# Substitutions in a nanobody against a Bacillota receiver domain protein

The target is the cyclic-phosphate processing Receiver domain-containing protein from Bacillota.

Target sequence: MKIWLDDIRPAPEGYVWCKSVNIAKRTIESAEEPIVLIDCDHDLGDYAYDGGDGIKLLDWLVENERFYPIRLHTMNPVGRENMLRMIRRYW

Starting nanobody (VHH) sequence, numbered sequentially along the chain: EVQLLESGGGEVQPGGSLRLSCAASGFTVDRRVLHWYRQAPGKQREWVSTITRSGKAQYAESVKGRFTISRDNAKNTLYLQMSSLRAEDTAVYYCARFDFSGDESLVWGQGTLVTVKP

Predicted starting complex, target first:
């Protein structure tokens, strides 16, 4: 299973589209196949009410010791650097 | 420079055992989350196992109960102990870690071939 976390840009073929962090958490917890990639935006617009910005998914992954392959497709340079810092530290 | 060098592959009969090794350089194996992946001929690479920094092991359902991931911090080496091998386990096996040098892609070794004879 490949996960695409983005509130606006649709998932590429072969991805499961999650518009919010809490949807992504539930998708990971209920998955019946391995998570092979999570590709994240940082800014989730109005969907940030449901679990925060994309970095909150990384917080949850670290807290739960779920270290899947991560890619970032965010165009927010501050958000990207903050998420990269977490990946460098924990992954 | 980060390097991962797999070894220990070979030919084995069904039900047999092998231990794969992954010698790491450029980092210490207990400071990173490390993975085993495999790629059968004509198929995509698939996840096999992960060991976390705390030493927690995780396995793909297809290998659970048959494979064991471990590490030796003194030798800076990751291991995959494989038992009860089946024909579908035939693949090139790779160890991997995250590369965050600009891309969030995994860094792979050259791989070691495991062949389970029919």
């Amino acid at each position: 299973m490949k996960i695409w976390l983005d509130d606006i840009r649709p998932a590429p073929e072969g991805y499961v589209w999650c518009k919010s962090v809490n949807i992504a958490k539930r998708t990971i917890e209920s998955a019946e196949e391995p998570i092979v990639l999570i590709d994240c935006d940082h800014d989730l617009g109005d969907y940030a009410y449901d679990g925060g910005d994309g970095i909150k998914l990384l917080d949850w992954l670290v807290e739960n010791e779920r270290f899947y392959p991560i890619r970032l497709h965010t165009m927010n340079p501050v958000g990207r650097e903050n998420m990269l810092r977490m990946i460098r530290r924990y992954w | 420079e980060v390097q991962l060098l797999e070894s220990g592959g070979g030919e084995v009969q069904p039900g047999g055992s092998l231990r794969l090794s992954c010698a790491a350089s450029g980092f210490t194996v207990d400071r990173r989350v490390l993975h085993w992946y495999r790629q059968a001929p004509g198929k995509q690479r698939e996840w096999v196992s992960t060991i976390t920094r705390s030493g927690k092991a995780q396995y793909a359902e297809s290998v659970k109960g048959r494979f064991t991931i471990s590490r030796d911090n003194a030798k800076n080496t990751l291991y995959l102990q494989m038992s009860s091998l089946r024909a579908e386990d035939t693949a090139v096996y790779y160890c991997a870690r995250f590369d965050f040098s600009g891309d969030e892609s995994l860094v792979w070794g050259q791989g070691t071939l495991v062949t389970v004879k029919p």

All structures and effects on binding described here are computed predictions, not measurements.

## 1. T52S and R53N

In the binder's CDR2, T52 rests against target F67, and R53 hydrogen-bonds to the backbone of target R89. For T52S with R53N, the predicted call is greatly reduced binding.

No reliable bound arrangement emerges, so the loss cannot be traced to particular contacts or to either substitution. The starting design remains the incumbent, the best design so far.

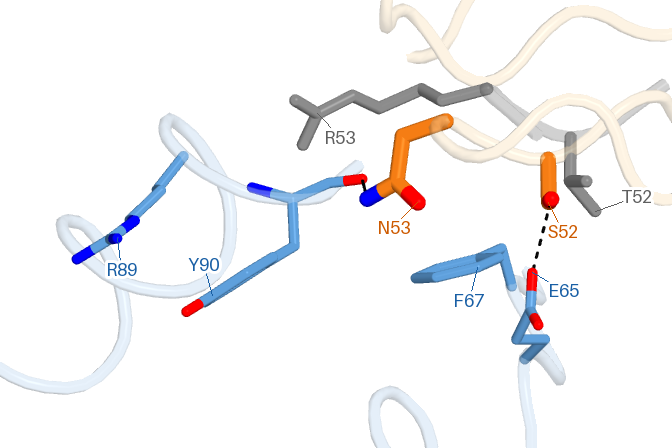
T52S and R53N near target E65, F67, R89 and Y90, with old side chains in gray, new ones in orange and target residues in blue. These views use one predicted model apiece and draw its polar contacts as dashes; some don't hold up in repeat predictions, and the text doesn't count them.

## 2. H35W

H35W enlarges a CDR1 residue that only grazes target F67. The mutant is expected to bind far more avidly than the incumbent.

W35 lies against target Y68 and P69, while binder Q58 loses its hydrogen bond to the target E65 backbone and binder F98 leaves P69. The broad indole probably covers surface that histidine cannot reach, outweighing those losses. H35W is carried forward.

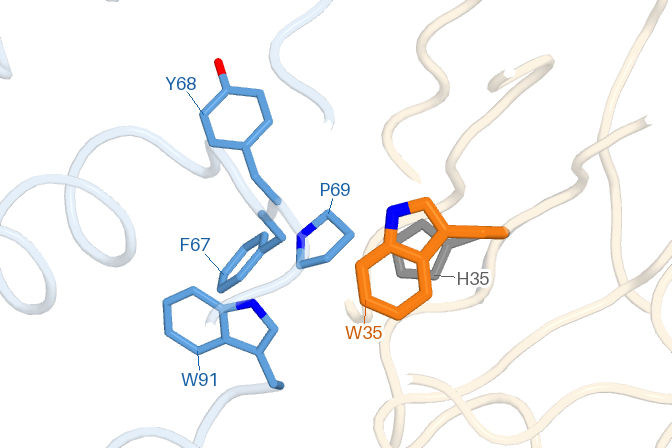
H35W beside target F67, Y68, P69 and W91.

## 3. R32L and F98Y

R32 in CDR1 hydrogen-bonds to the target R88 backbone, and F98 in CDR3 sits against target I70, I87 and W91. Once R32L and F98Y are introduced, the nanobody is predicted to become a much weaker binder.

L32 merely brushes target W91. Y98 keeps I70 and I87 and hydrogen-bonds to the I70 backbone, but loses W91. Leucine's side chain cannot replace the arginine hydrogen bond, and a partly buried hydroxyl may be costly, so either change could be responsible. Neither is kept.

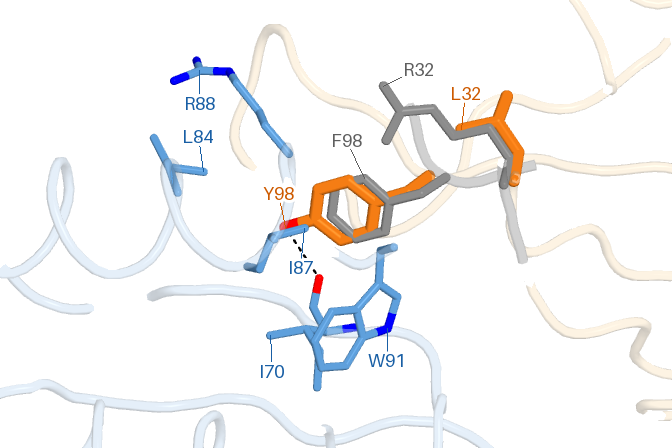
F98Y and R32L with target I70, I87, R88 and W91.

## 4. F100Q and E104Q

F100Q and E104Q both fall in CDR3, where F100 covers target I87 and R88 and E104 scarcely reaches target R71. Modelled binding by this variant trails that of the incumbent.

Q100 stays against R88 and hydrogen-bonds to its backbone but leaves I87. Q104 only skims target I70, R71 and L84, and contact with target P69 passes from binder W35 to F98. Reduced nonpolar contact may contribute, although the two substitutions cannot be separated. Both are dropped.

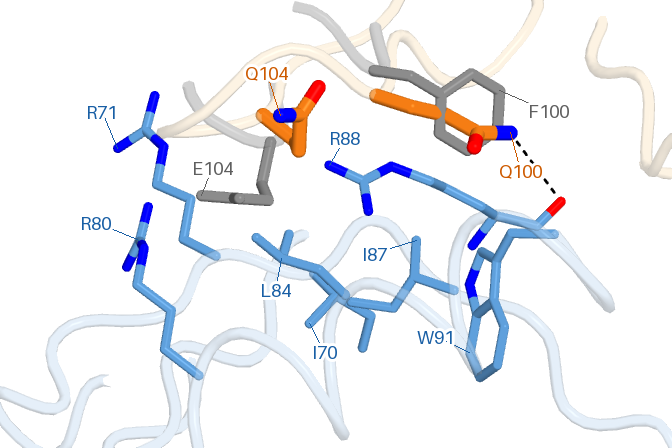
F100Q and E104Q near target I70, R71, L84, I87 and R88.

## 5. K56N

The binder is changed by K56N, at a CDR2 lysine that lies against target E65. What follows for predicted binding is essentially no net effect.

N56 hydrogen-bonds to E65, and binder T52 now does so too. Neutral donors apparently serve this carboxylate about as well as a nearby positive charge. The incumbent keeps K56.

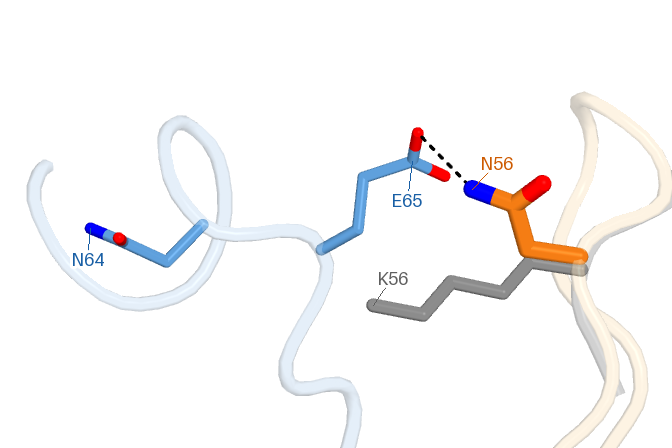
K56N beside target N64 and E65.

## 6. V33T

V33 in CDR1 nestles against target F67 and W91 and shares a backbone-to-backbone hydrogen bond with W91. Variant V33T, assessed against the target, shows a loss in predicted affinity.

T33 retains the backbone bond and the F67 contact, but neither it nor binder F98 now packs against W91. Threonine is close to valine in shape, so the likely cause is a hydroxyl replacing a methyl group beside aromatic rings. V33 is retained.

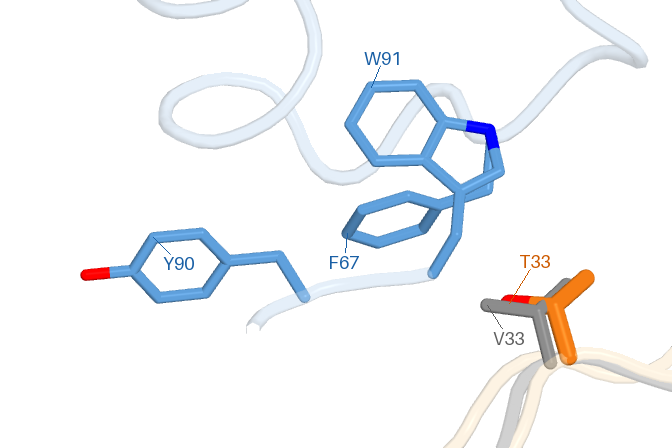
V33T with target F67, Y90 and W91.

## 7. T52S and E104Y

Binder T52 contacts target F67 from CDR2, while E104 in CDR3 makes only glancing contact with target R71. For T52S with E104Y, the predicted call is that binding stays about the same.

S52 keeps F67 and adds a hydrogen bond to target E65. Y104 settles against target L84, and binder F98 regains target P69. The added contacts do not explain the lack of improvement, and neither substitution is adopted.

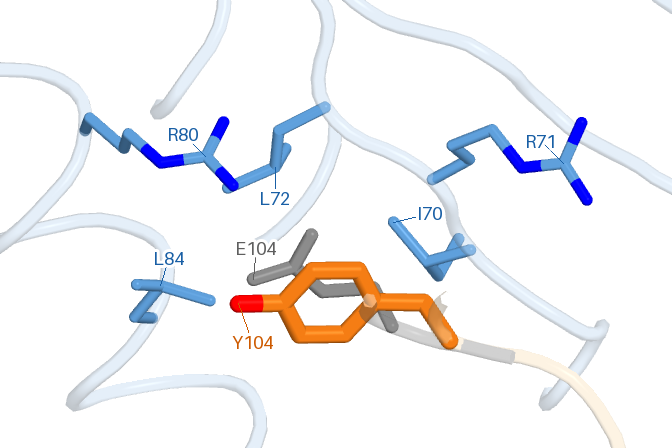
E104Y near target I70, R71, L72, R80 and L84.

## 8. W35Y and F100L

W35Y shrinks the CDR1 ring lying on target Y68 and P69, and F100L removes the CDR3 ring lying on target I87 and R88. The mutant is expected to bind less avidly than the incumbent.

Y35 hydrogen-bonds to the target F67 backbone and keeps P69 but not Y68. L100 keeps only R88. The new polar bond may be a poor exchange for the indole's wider surface, though a contribution from F100L cannot be excluded. The incumbent stands.

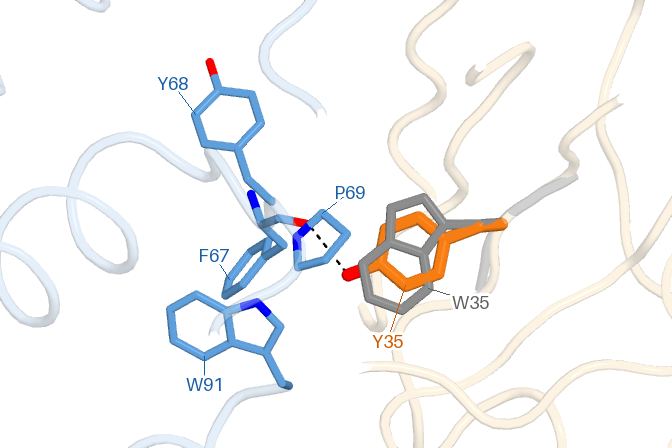
W35Y beside target F67, Y68, P69 and W91.

## 9. T52S

T52S alone removes a methyl group from the CDR2 residue resting on target F67. Once it is introduced, the nanobody is predicted to be neither a tighter nor a weaker binder.

S52 again holds F67 and hydrogen-bonds to target E65, so the methyl appears dispensable. This points to R53N as the likelier cause of the loss in variant 1, although that variant lacks W35. T52 stays.

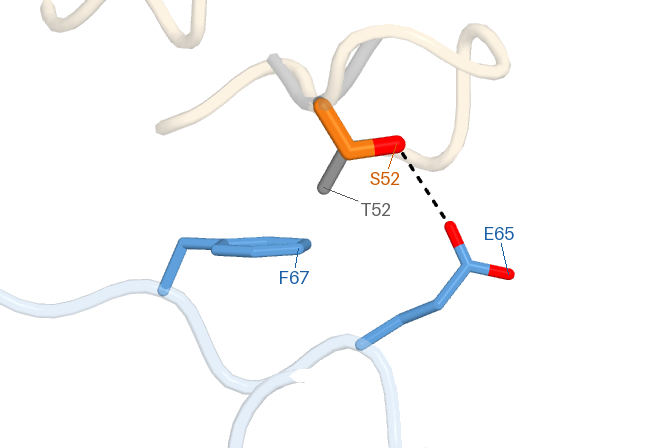
T52S with target E65 and F67.

## 10. S54Q

S54Q lengthens a CDR2 side chain that hydrogen-bonds to target E65. Computed binding by this variant falls short of the incumbent's.

Q54 finds no lasting partner on the target. Binder K56 gains a salt bridge with E65, while binder F98 loses target W91. Glutamine may be too long for serine's place and so disturb the fit, at a cost the salt bridge does not repay. S54 is retained.

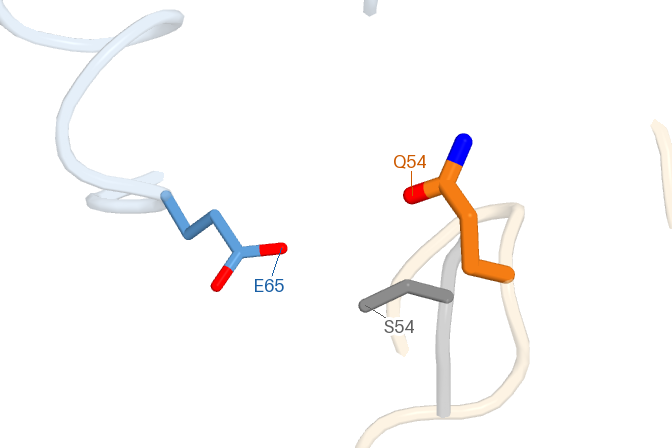
S54Q near target E65.

## 11. R32S and F100R

The binder is changed by R32S, at the CDR1 arginine bonded to the target R88 backbone, and by F100R, at the CDR3 ring on target I87 and R88. What follows for predicted binding is severe impairment.

S32 only grazes target W91. R100 lies against R88 and makes a backbone hydrogen bond to it but loses I87, and binder D103 gains a salt bridge with target R80. Both variants that replace R32 fare very poorly, suggesting that its hydrogen bond matters, though neither isolates it. A positive charge beside target R88 may also hurt. The pair is discarded.

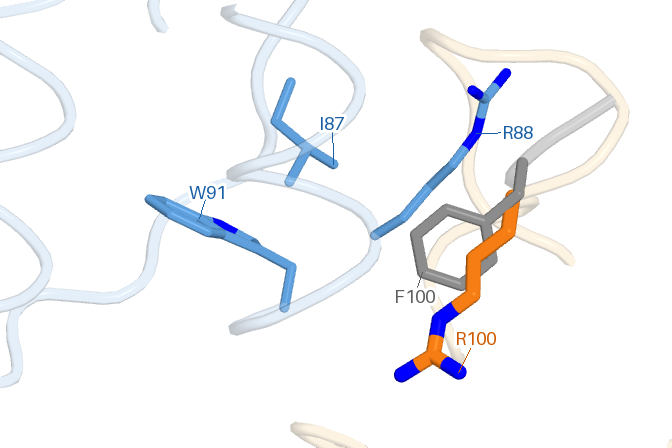
F100R with target I87, R88 and W91.

## 12. W35H and F100V

W35H restores the original CDR1 histidine where tryptophan meets target Y68 and P69, and F100V shortens the CDR3 residue on target I87 and R88. This variant, assessed against the target, shows a large loss in predicted affinity.

H35 hardly reaches target F67, V100 keeps only R88, and binder framework residue W47 leaves target P34. Binder T52 and Q58 gain hydrogen bonds to target E65, and binder F98 regains P69. Given variant 2, removal of the indole probably explains much of the loss. Neither change is kept.

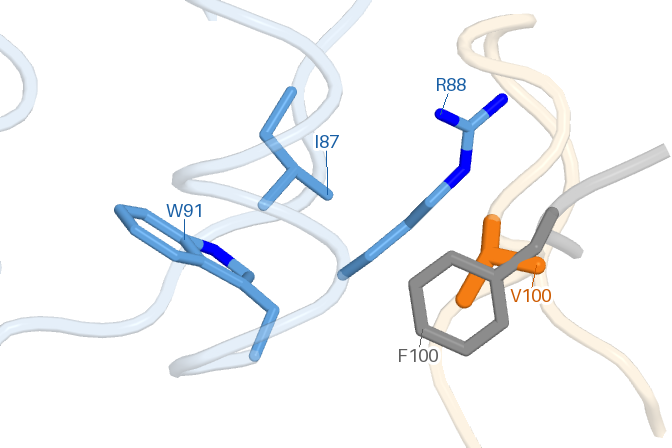
F100V near target I87, R88 and W91.

## 13. V33I and W35F

In CDR1, V33 contacts target F67 and W91, with a backbone bond to the latter, and W35 covers target Y68 and P69. Once V33I and W35F are introduced, the modelled nanobody becomes a far weaker binder.

The complex has no dependable geometry from which to read contacts. Both changes preserve hydrophobic character, which suggests that exact size and shape matter at one or both positions. The incumbent is unchanged.

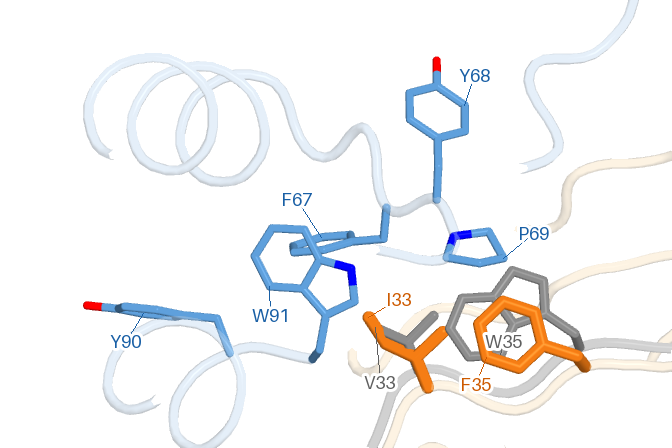
V33I and W35F with target F67, Y68, P69, Y90 and W91.

## 14. R31E and F98P

R31E reverses the charge of a CDR1 residue with no stable target contact, and F98P replaces the CDR3 ring against target I70, I87 and W91. Predicted binding by this variant far surpasses that of the incumbent.

E31 just brushes W91, and P98 keeps only W91, but new hydrogen bonds appear elsewhere. The backbone of binder S101 bonds to target R80, binder G102 pairs backbone to backbone with target L72, and binder R53 reaches the target Y90 backbone. Binder S54 loses its bond to target E65.

Removing the bulky ring may let CDR3 settle along the target strand that carries L72. E31 may also suit the positive charge of target R88 and R89, so neither substitution can take sole credit. Both are carried forward.

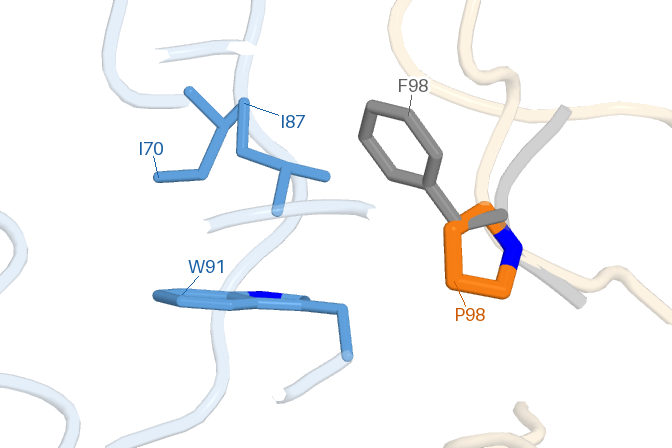
F98P beside target I70, I87 and W91.

## 15. F100V

The binder is changed by F100V alone, at the CDR3 residue covering target I87 and R88. What follows for computed binding is little or no net effect.

V100 contacts only R88, and binder S105 loses target I70. In this background the ring and its I87 contact appear dispensable, which strengthens the case that position 35 drives the losses in variants 8 and 12. F100 stays.

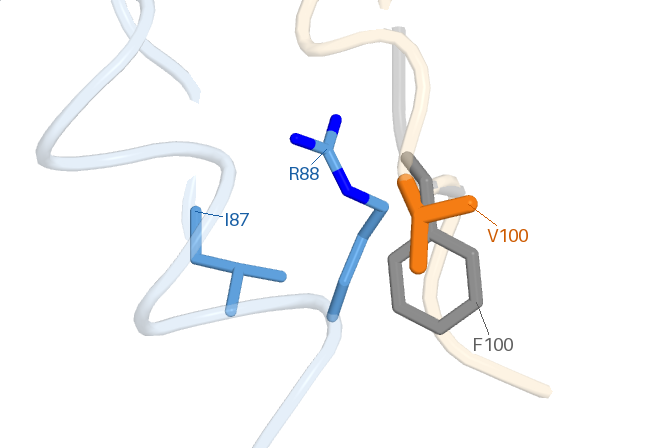
F100V with target I87 and R88.

## 16. T52L and P98L

T52 in CDR2 rests on target F67, and P98 in CDR3 on target W91. Variant T52L with P98L, assessed against the target, shows no appreciable change in predicted affinity.

L52 keeps F67, and L98 spreads over target P69, I70, I87 and W91. Binder F100 gains W91, while binder S105 loses P69 and I70, so gains and losses may cancel. Proline's rigidity seems unnecessary, and the absence of an aromatic ring may matter more. Neither substitution is adopted.

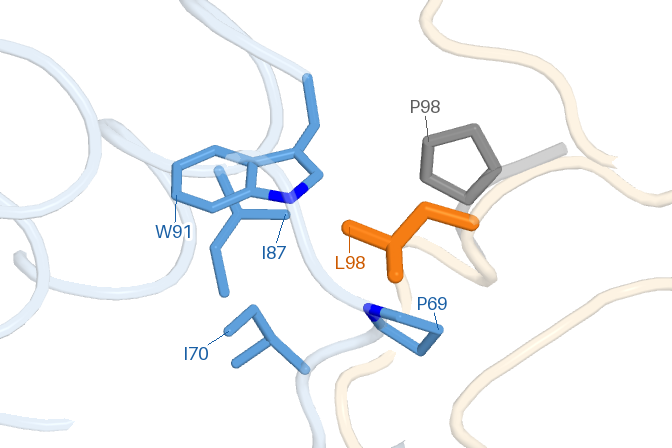
P98L among target P69, I70, I87 and W91.

## Final design and what the predictions favor

The best design carries R31E, H35W and F98P and is predicted to bind far better than the starting nanobody, with a confidently modelled interface.

Final sequence: EVQLLESGGGEVQPGGSLRLSCAASGFTVDERVLWWYRQAPGKQREWVSTITRSGKAQYAESVKGRFTISRDNAKNTLYLQMSSLRAEDTAVYYCARPDFSGDESLVWGQGTLVTVKP

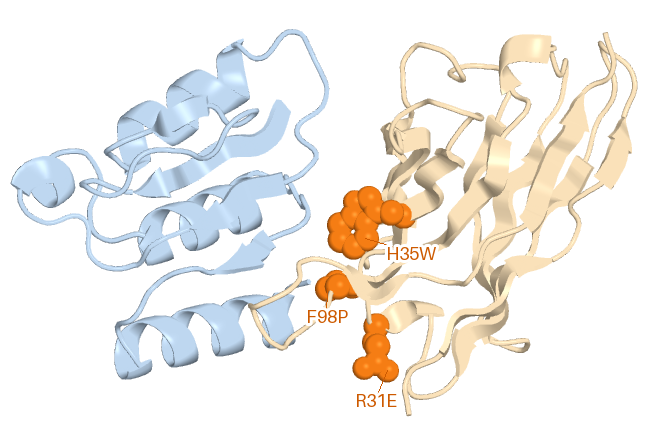
The whole final complex, with the target in pale blue, the binder in pale orange and side chains that differ from the start as orange spheres.

The predictions favor closely fitted nonpolar contact with target F67, Y68, P69 and W91. Tryptophan at binder position 35 and valine at 33 have the clearest support. Arginines at 32 and 53 hydrogen-bond to the backbone of target R88 to Y90 and appear worth keeping, although that evidence comes from paired substitutions.

In CDR3, the predictions favor a nonaromatic residue at 98, proline or leucine, with the loop backbone bonded to target L72 and R80. This preference is seen only alongside binder E31. Position 100 accepts phenylalanine or valine. In CDR2, facing target E65 and F67, position 52 accepts threonine, serine or leucine, 56 accepts lysine or asparagine, and 54 prefers serine to glutamine.

The changes to avoid for predicted binding are a smaller ring at binder position 35, a polar group at 33 and, less certainly, loss of either arginine or a polar or charged residue at 100.